Target: Transcription elongation factor GreA/GreB C-terminal domain-containing protein, from Mycobacteriaceae.

Target sequence: MPSTNGIDARDQLILDGQAVPGAWVTVSFNGDPDDTDVFQLVLPAEAKALGDTCSVECPLGKALVATHIGETRRYMTESGRSMAITVLAVDSVNPNATAGR

Starting nanobody, numbered sequentially along the chain: QVQLVESGGGLVQPGGSLRLSCAASGFTSSGTRIKSMGWFRQAPGQGLEAVAAISLHSGSTYYADSVKGRFTISRDNSKNTLYLQMNSLRAEDTAVYYCAASTKIFYFAVSGFGYWGQGTLVTVSS

Structure prediction before any mutation:
Amino acid sequence: MPSTNGIDARDQLILDGQAVPGAWVTVSFNGDPDDTDVFQLVLPAEAKALGDTCSVECPLGKALVATHIGETRRYMTESGRSMAITVLAVDSVNPNATAGR
Amino acid sequence: QVQLVESGGGLVQPGGSLRLSCAASGFTSSGTRIKSMGWFRQAPGQGLEAVAAISLHSGSTYYADSVKGRFTISRDNSKNTLYLQMNSLRAEDTAVYYCAASTKIFYFAVSGFGYWGQGTLVTVSS
Repeated sequence: MPSTNGIDARDQLILDGQAVPGAWVTVSFNGDPDDTDVFQLVLPAEAKALGDTCSVECPLGKALVATHIGETRRYMTESGRSMAITVLAVDSVNPNATAGR
Repeated sequence: QVQLVESGGGLVQPGGSLRLSCAASGFTSSGTRIKSMGWFRQAPGQGLEAVAAISLHSGSTYYADSVKGRFTISRDNSKNTLYLQMNSLRAEDTAVYYCAASTKIFYFAVSGFGYWGQGTLVTVSS
């Protein structure tokens, strides 16, 4: 695995489009291109009480970890409804960090 | 069209309980993609504080440290109604409580909530 200036293998996996801890994932729900969300997959110790982090050990995080762009997984809502969730993008930085985007 | 209406506030003695309700209307699965809801409060002279929030898809919850163990957030999925059960109330819980909704699954900060109710006053006083 190539490494550049302190970027570890995890960062390279993110650059290769894999949803691993540290990645910002953009997803869509039920194949609807207008129903999207963006959040960061994190290890449980990195999960914050507030903010856009999703632990890889929570049910949604377990469904998304190790997926690649274009893959679809299923996720159960609190009410027991099954939802399809599709990975649209995987980024190493928050894609919405710049104002006006 | 989209409305959140809180109810259940009032005057209560320290150690007492209240249950807040938030009725959501104008939200449909096809028209509004709400994925989380929460309760915020604002005490006199203070800013807004997140009290509790819940993901409508994962069931994950957040509670402020000051309310953990005393407050419980829940939702009636069949009635599109959010609840806050407040037990062991203290004077510092006195505030206007707001129901809020977001299109984000895991974003429980004030800035992530785009839909707000008008608030219900809770006063805890002997």

All structures and binding outcomes here come from computation, not from experiment.

## Round 1: K104R

K104R, in the binder's CDR3 loop, is predicted to be beneficial. Lys104 forms a salt bridge with target Asp37. Arg104 keeps that bridge, lies against Asp37, and adds a salt bridge to target Asp52 and a hydrogen bond to the backbone of target Val38. Its broad guanidinium group can engage several oxygens at once, which probably outweighs the loss of packing between binder His57 and target Tyr75. This variant becomes the parent sequence, on which further swaps are made.

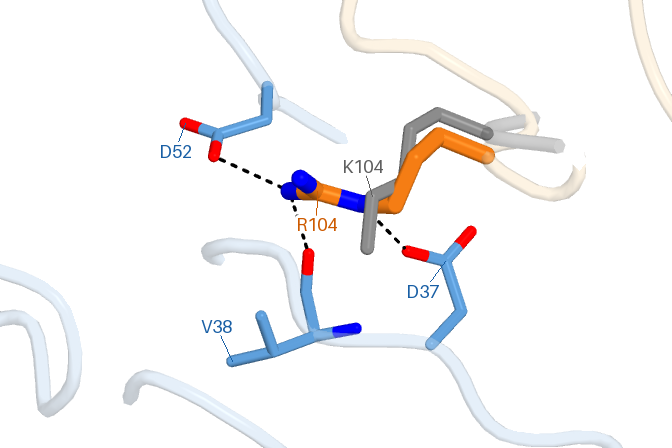
K104R beside target Asp37, Val38 and Asp52, with the old side chain in gray, the new one in orange and target residues in blue. In every panel, a dashed line is a polar contact in that particular model; the discussion ignores those that don't recur across predictions.

## Round 2: S58E

The CDR2 swap S58E is predicted to be neutral. Ser58 only grazes target Glu78, whereas the glutamate rests against target Cys58 and Leu60 and hydrogen-bonds to the Leu60 backbone. The cost of stripping water from a carboxylate may cancel what these contacts add. The parent sequence keeps serine.

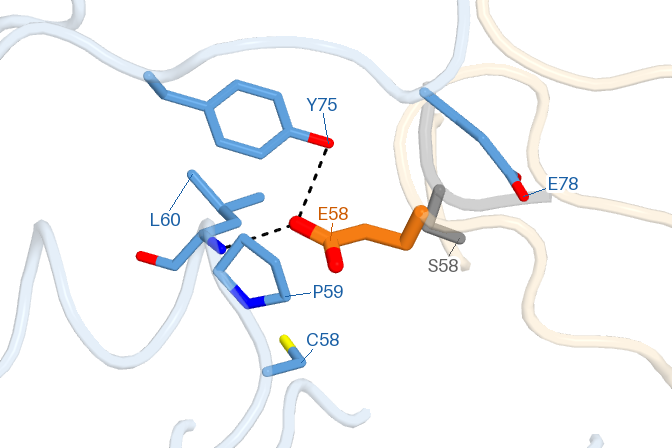
S58E with target Cys58, Pro59, Leu60, Tyr75 and Glu78.

## Round 3: R104H

With R104H in CDR3, predicted affinity decreases. His104 offers a hydrogen bond to target Asp37 in place of arginine's salt bridges and its bond to the target backbone. The binder also shifts, and its Phe106 loses contact with target Asp52. Shorter and mostly uncharged, histidine seems ill suited to spanning this acidic patch, so Arg104 stays.

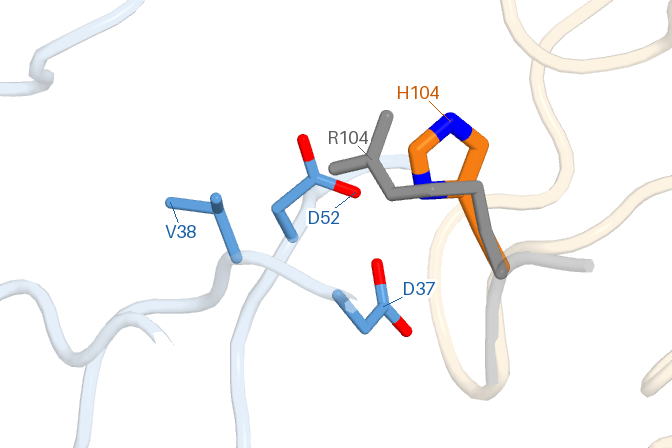
R104H with target Asp37, Val38 and Asp52.

## Round 4: Y62F+F106I

Y62F+F106I, which alters CDR2 and CDR3 together, is computed to be strongly unfavorable. In the parent sequence, Tyr62 lies against target Ala49 and Leu50, while Phe106 nestles among target Phe39, Asp52, Thr53, Cys54 and Leu60. The variant cannot be placed reliably on the target and is dropped. Trading a flat ring for a branched side chain may spoil the fit at 106, but the missing hydroxyl at 62 could also matter.

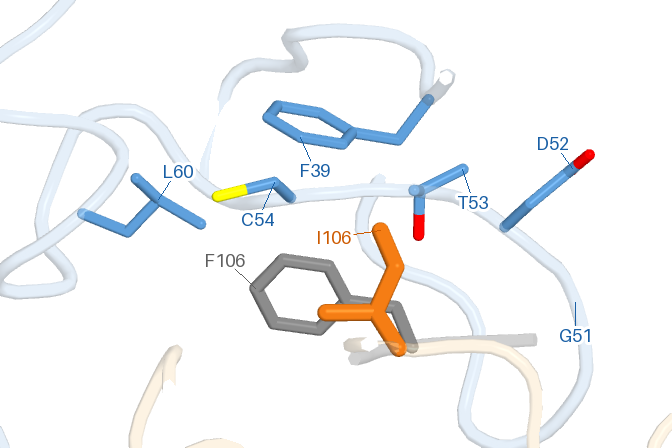
F106I with target Phe39, Gly51, Asp52, Thr53, Cys54 and Leu60.

## Round 5: I105E

The CDR3 variant I105E underperforms badly in silico. Ile105 presses its side chain against target Phe29 and hydrogen-bonds through its backbone to target Asp37. With glutamate, no dependable binding arrangement emerges. A charge is probably unwelcome on this nonpolar surface, and isoleucine is retained.

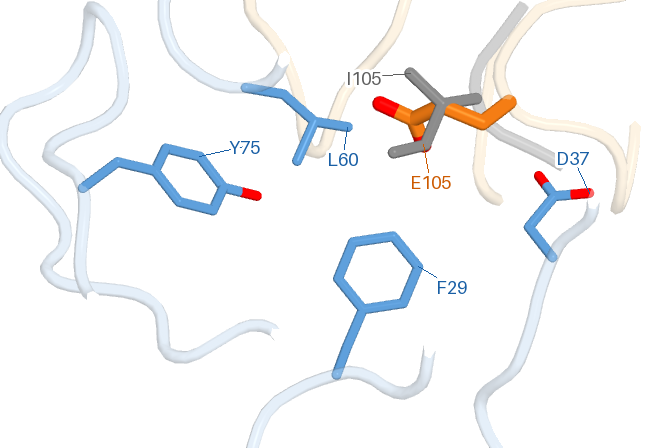
I105E with target Phe29, Asp37, Leu60 and Tyr75.

## Round 6: S29F

With S29F in CDR1, the modelled interface improves. Neither serine nor phenylalanine holds a lasting contact with the target here. The gains appear nearby, where the backbone of binder Ser30 hydrogen-bonds to target Arg81 and binder Thr32 meets target Met83. The ring may act indirectly, settling the loop so that its neighbors reach the target. S29F joins the parent sequence.

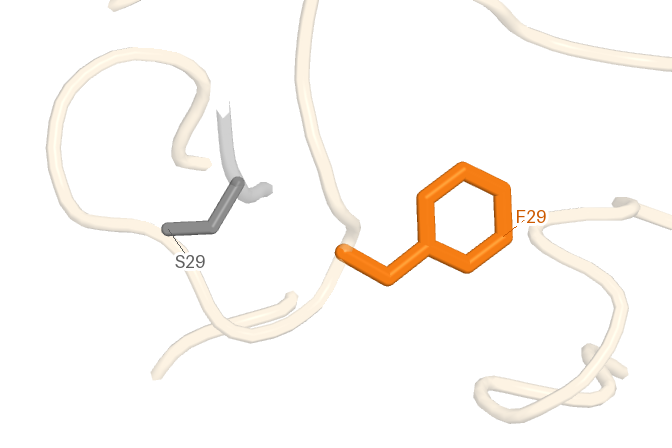
S29F, with the old binder superimposed on the new pose and no target residue near enough to draw.

## Round 7: I105R

I105R, in CDR3, is predicted to be severely deleterious. Where isoleucine covers target Phe29 and makes its backbone bond to target Asp37, arginine yields no trustworthy complex. Since a positive charge fares as poorly as a negative one, the likely problem is the loss of a hydrophobic side chain, whatever the sign of its replacement. The swap is discarded.

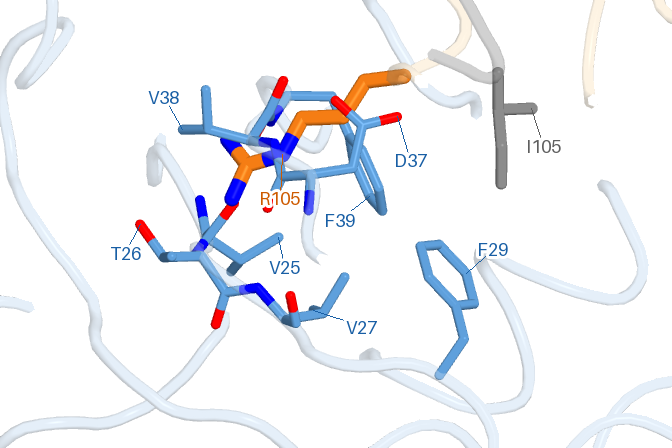
I105R laid onto the earlier design's pose, with target residues including Phe29, Asp37, Val38 and Phe39.

## Round 8: L56Y

In CDR2, L56Y is computed to be unfavorable. Leu56 just brushes target Glu78, and the larger tyrosine only skims target Thr77, Glu78 and Ser79. Elsewhere, binder Arg33 gains packing against target Asp34 while binder Thr32 loses it against target Arg81. The ring may disturb the neighboring loop without finding a useful contact of its own. Leucine remains.

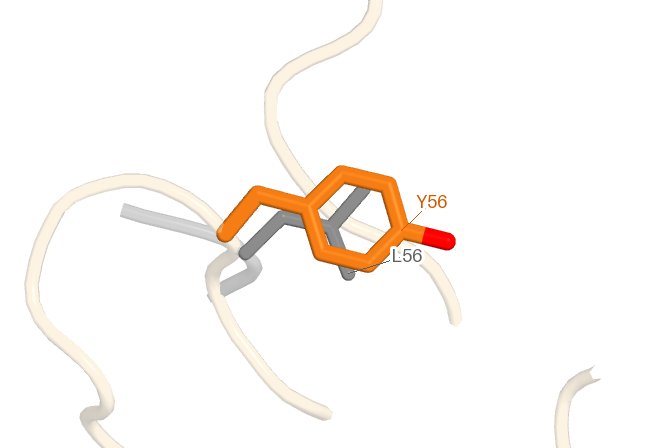
L56Y, with no target residue close enough to show.

## Round 9: H57T+F106V

Combining CDR2 and CDR3 swaps in H57T+F106V decreases predicted affinity sharply. His57 hydrogen-bonds to target Tyr75, lies against target Thr77 and Met83, and pairs backbone to backbone with target Glu78. Phe106 fills its site by target Phe39 and Leu60, with a backbone bond to target Asp52. The variant has no reliable placement and is set aside. Both swaps replace a ring with a small branched group, so either or both could be responsible.

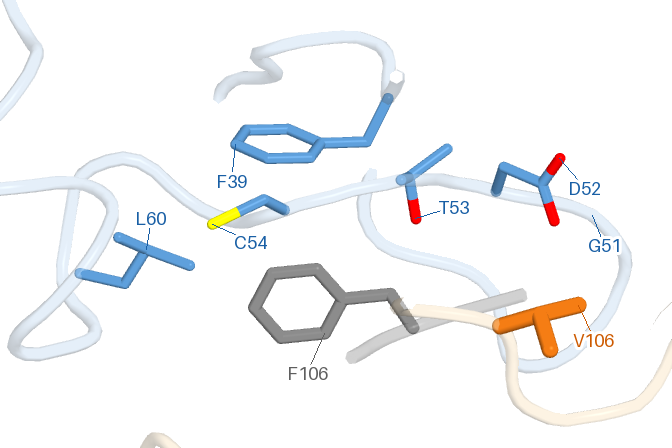
F106V with target Phe39, Gly51, Asp52, Thr53, Cys54 and Leu60.

## Round 10: G31S+L56V

G31S+L56V, spanning CDR1 and CDR2, underperforms the parent sequence in silico. Gly31 has a glancing contact with target Arg81, as Leu56 does with target Glu78, and neither replacement touches the target consistently. Such faint contacts explain little, and the effects of the swaps cannot be separated. Neither is kept.

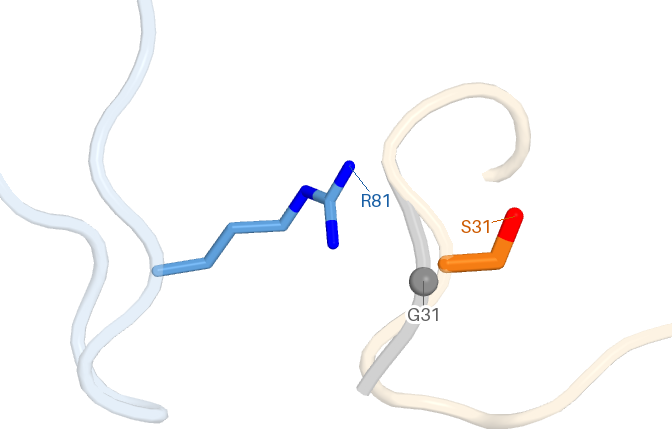
G31S with target Arg81.

## Round 11: L56I

The modelled interface deteriorates with the CDR2 swap L56I. Isoleucine gives up leucine's light touch on target Glu78, and binder Thr32 comes away from target Arg81 and Met83. Leu56 stays. Because tyrosine here also unsettles Thr32, leucine's particular shape may help position CDR1.

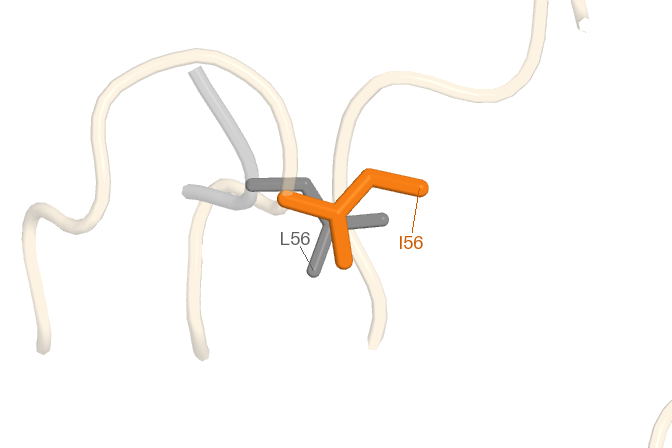
L56I, with no target residue within drawing range.

## Round 12: I105D

I105D, in CDR3, is computed to be highly unfavorable. Aspartate has little nonpolar surface to replace isoleucine's against target Phe29, and the complex is too uncertain for new contacts to be read. Together with glutamate and arginine, it suggests that this position needs hydrophobic packing. Ile105 is carried forward.

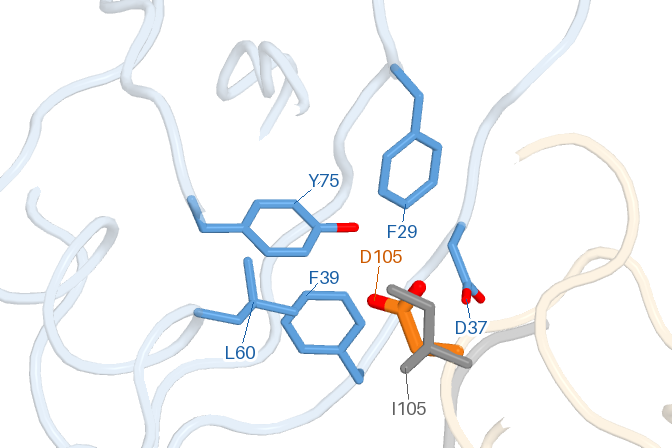
I105D laid onto the earlier design's pose, with target Phe29, Asp37, Phe39, Leu60 and Tyr75.

## Round 13: G59N

G59N, in CDR2, leaves predicted affinity essentially unchanged. Gly59 scarcely reaches target Glu78, while asparagine settles against it. A small polar group seems acceptable beside this acidic residue without adding much, and the parent sequence keeps glycine.

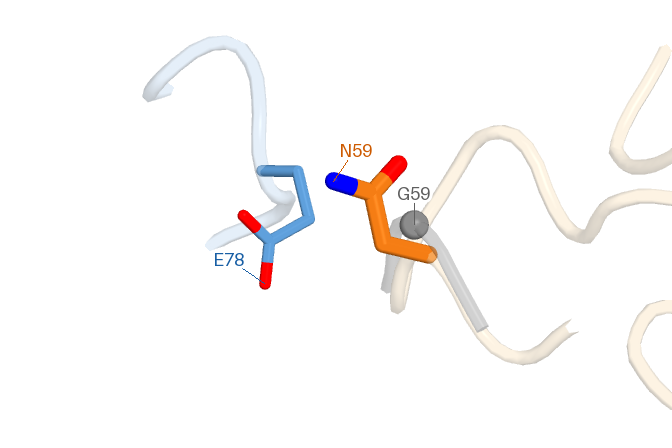
G59N with target Glu78.

## Round 14: S55N

The CDR2 variant S55N outperforms the parent sequence in silico and replaces it. Neither Ser55 nor Asn55 makes a persistent target contact. Elsewhere, binder Arg33 gains a hydrogen bond to the backbone of target Asp34, binder His57 leans on target Tyr75, and binder Ile105 reaches target Phe39, although binder Tyr62 leaves target Leu50. As with S29F, an adjustment of loop shape is a plausible cause.

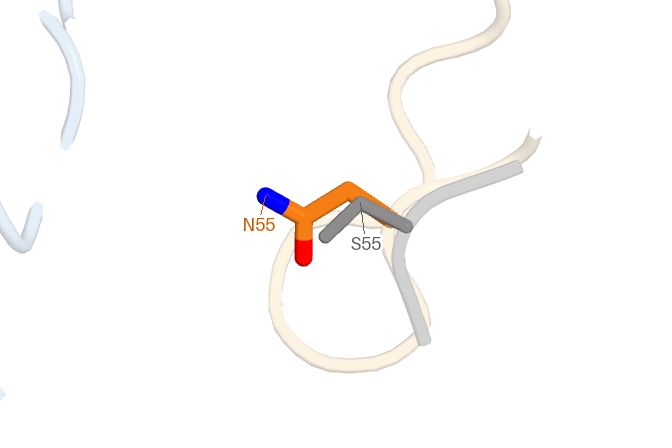
S55N, with no target residue near enough to appear.

## Round 15: H57L

H57L, in CDR2, is predicted to be strongly deleterious. Leucine preserves the packing against target Thr77 and the backbone pairing with target Glu78, but loses target Met83 and both the hydrogen bond and the packing with target Tyr75. Binder Arg33 also lets go of target Asp32 and Asp35, and binder Ile105 of target Leu60. The site appears to need histidine's combination of a flat ring and hydrogen bonding, so His57 stays.

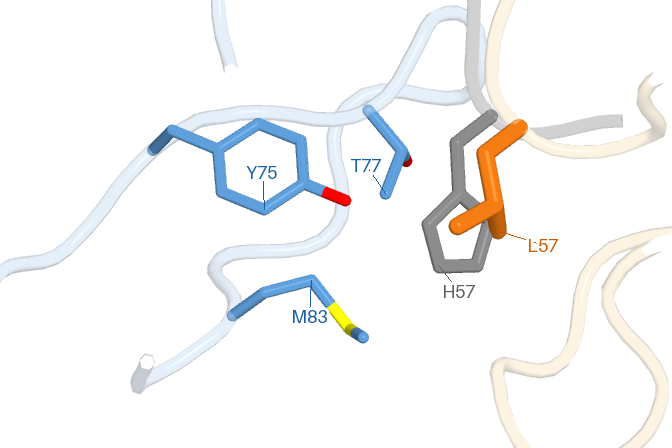
H57L with target Tyr75, Thr77 and Met83.

## Round 16: G59I

Predicted affinity decreases with G59I in CDR2. Despite its bulk, isoleucine makes only the marginal contact with target Glu78 that glycine does. Binder Tyr62 regains target Leu50, but binder Thr32 loses target Arg81 and binder Arg33 loses its bond to the backbone of target Asp34. Since asparagine is tolerated, the trouble may be a branched, nonpolar side chain that restricts the loop. The swap is not kept.

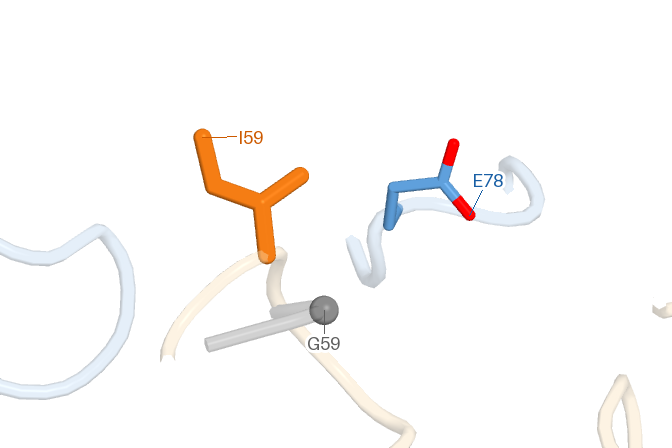
G59I with target Glu78.

## Round 17: S58E+F106H

S58E+F106H, in CDR2 and CDR3, is computed to be favorable and becomes the parent sequence. Binder Glu58 exchanges serine's faint contact with target Glu78 for packing against target Cys58 and Pro59 and a hydrogen bond to the backbone of target Leu60. His106 keeps target Cys54 and Leu60 and adds Cys58, while giving up Phe39, Asp52 and Thr53.

Elsewhere, binder Arg104 regains its salt bridge to target Asp52, and binder Tyr62 and Tyr107 take over target Leu50 from binder Phe108. Binder Thr32 and His57 lose packing against target Arg81 and Tyr75, respectively. Histidine preserves a flat ring, unlike the isoleucine and valine tried at 106, and its polarity may suit a nearby glutamate. However, S58E alone is neutral in an earlier parent sequence and F106H is untested alone, so the credit belongs to the pair.

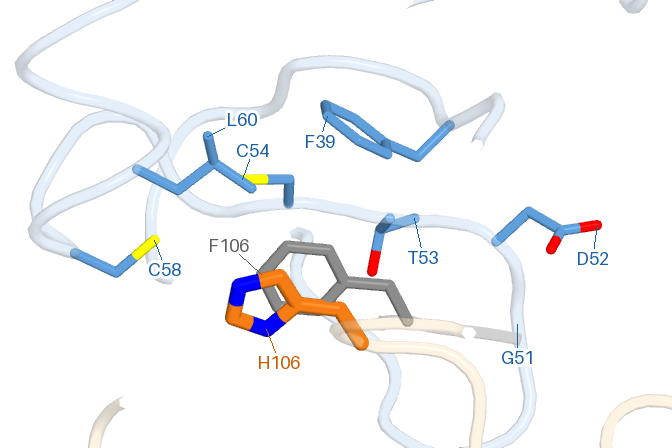
F106H with target residues including Phe39, Asp52, Cys54, Cys58 and Leu60.

## Round 18: E58F

The CDR2 swap E58F is predicted to be neutral. Phenylalanine keeps target Pro59 and lies against target Leu60 and Tyr75, but forfeits target Cys58 and the hydrogen bond to the target backbone. Binder Thr32 and His57 recover their packing with target Arg81 and Tyr75. The added packing apparently balances what is lost, and Glu58 stays.

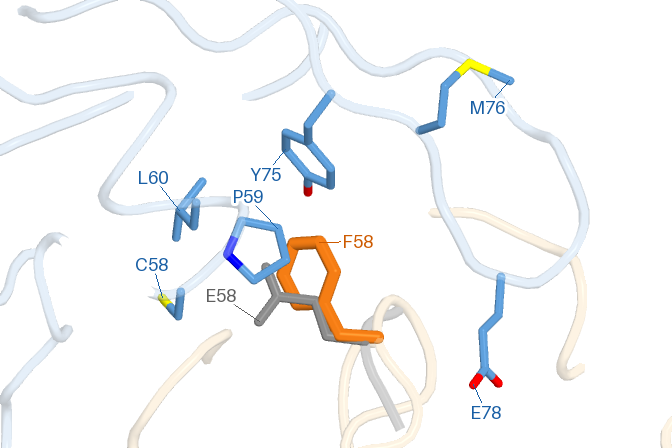
E58F with target Cys58, Pro59, Leu60, Tyr75, Met76 and Glu78.

## The resulting design

The best design in the series carries S29F+S55N+S58E+K104R+F106H. It far outperforms the starting nanobody in silico, and its interface is predicted with confidence.

Final sequence: QVQLVESGGGLVQPGGSLRLSCAASGFTFSGTRIKSMGWFRQAPGQGLEAVAAINLHEGSTYYADSVKGRFTISRDNSKNTLYLQMNSLRAEDTAVYYCAASTRIHYFAVSGFGYWGQGTLVTVSS

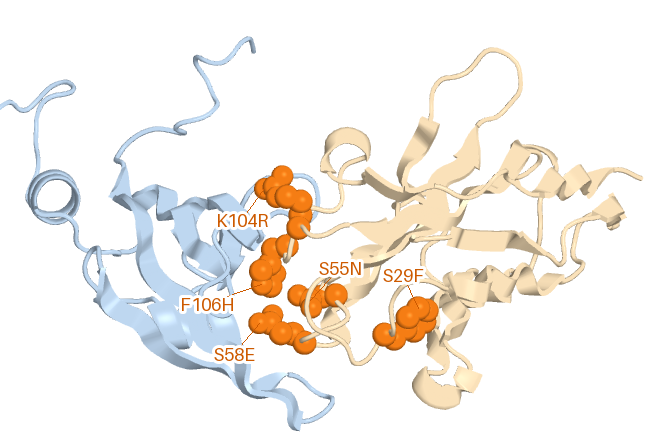
The whole final complex, with the target in pale blue, the binder in pale orange and side chains that differ from the start as orange spheres.

The predictions favor positive side chains facing the target's aspartates. Binder Arg33 pairs with target Asp32, binder Lys35 with target Asp35, and binder Arg104 with target Asp37 and Asp52. At 104, arginine is preferred to lysine or histidine.

Next along CDR3, they favor hydrophobic Ile105 against target Phe29, Phe39 and Leu60. A flat ring appears to suit 106, although every replacement there comes paired with another swap. Binder Tyr107, Phe108 and Ala109, helped by Tyr62, cover the target loop from Ala49 to Asp52.

In CDR2, the predictions favor His57 for its packing and hydrogen bonding around target Tyr75, Thr77 and Met83. Binder position 58 is permissive, accepting serine, glutamate or phenylalanine. Residues with little direct contact also count: binder Phe29, Asn55 and Leu56 are preferred, probably for the loop shapes they support.

The changes to avoid, on these predictions, are a charge of either sign at binder position 105, histidine at 104, loss of the histidine at 57, tyrosine or isoleucine at 56, isoleucine at 59 and, less certainly, branched aliphatic side chains at 106.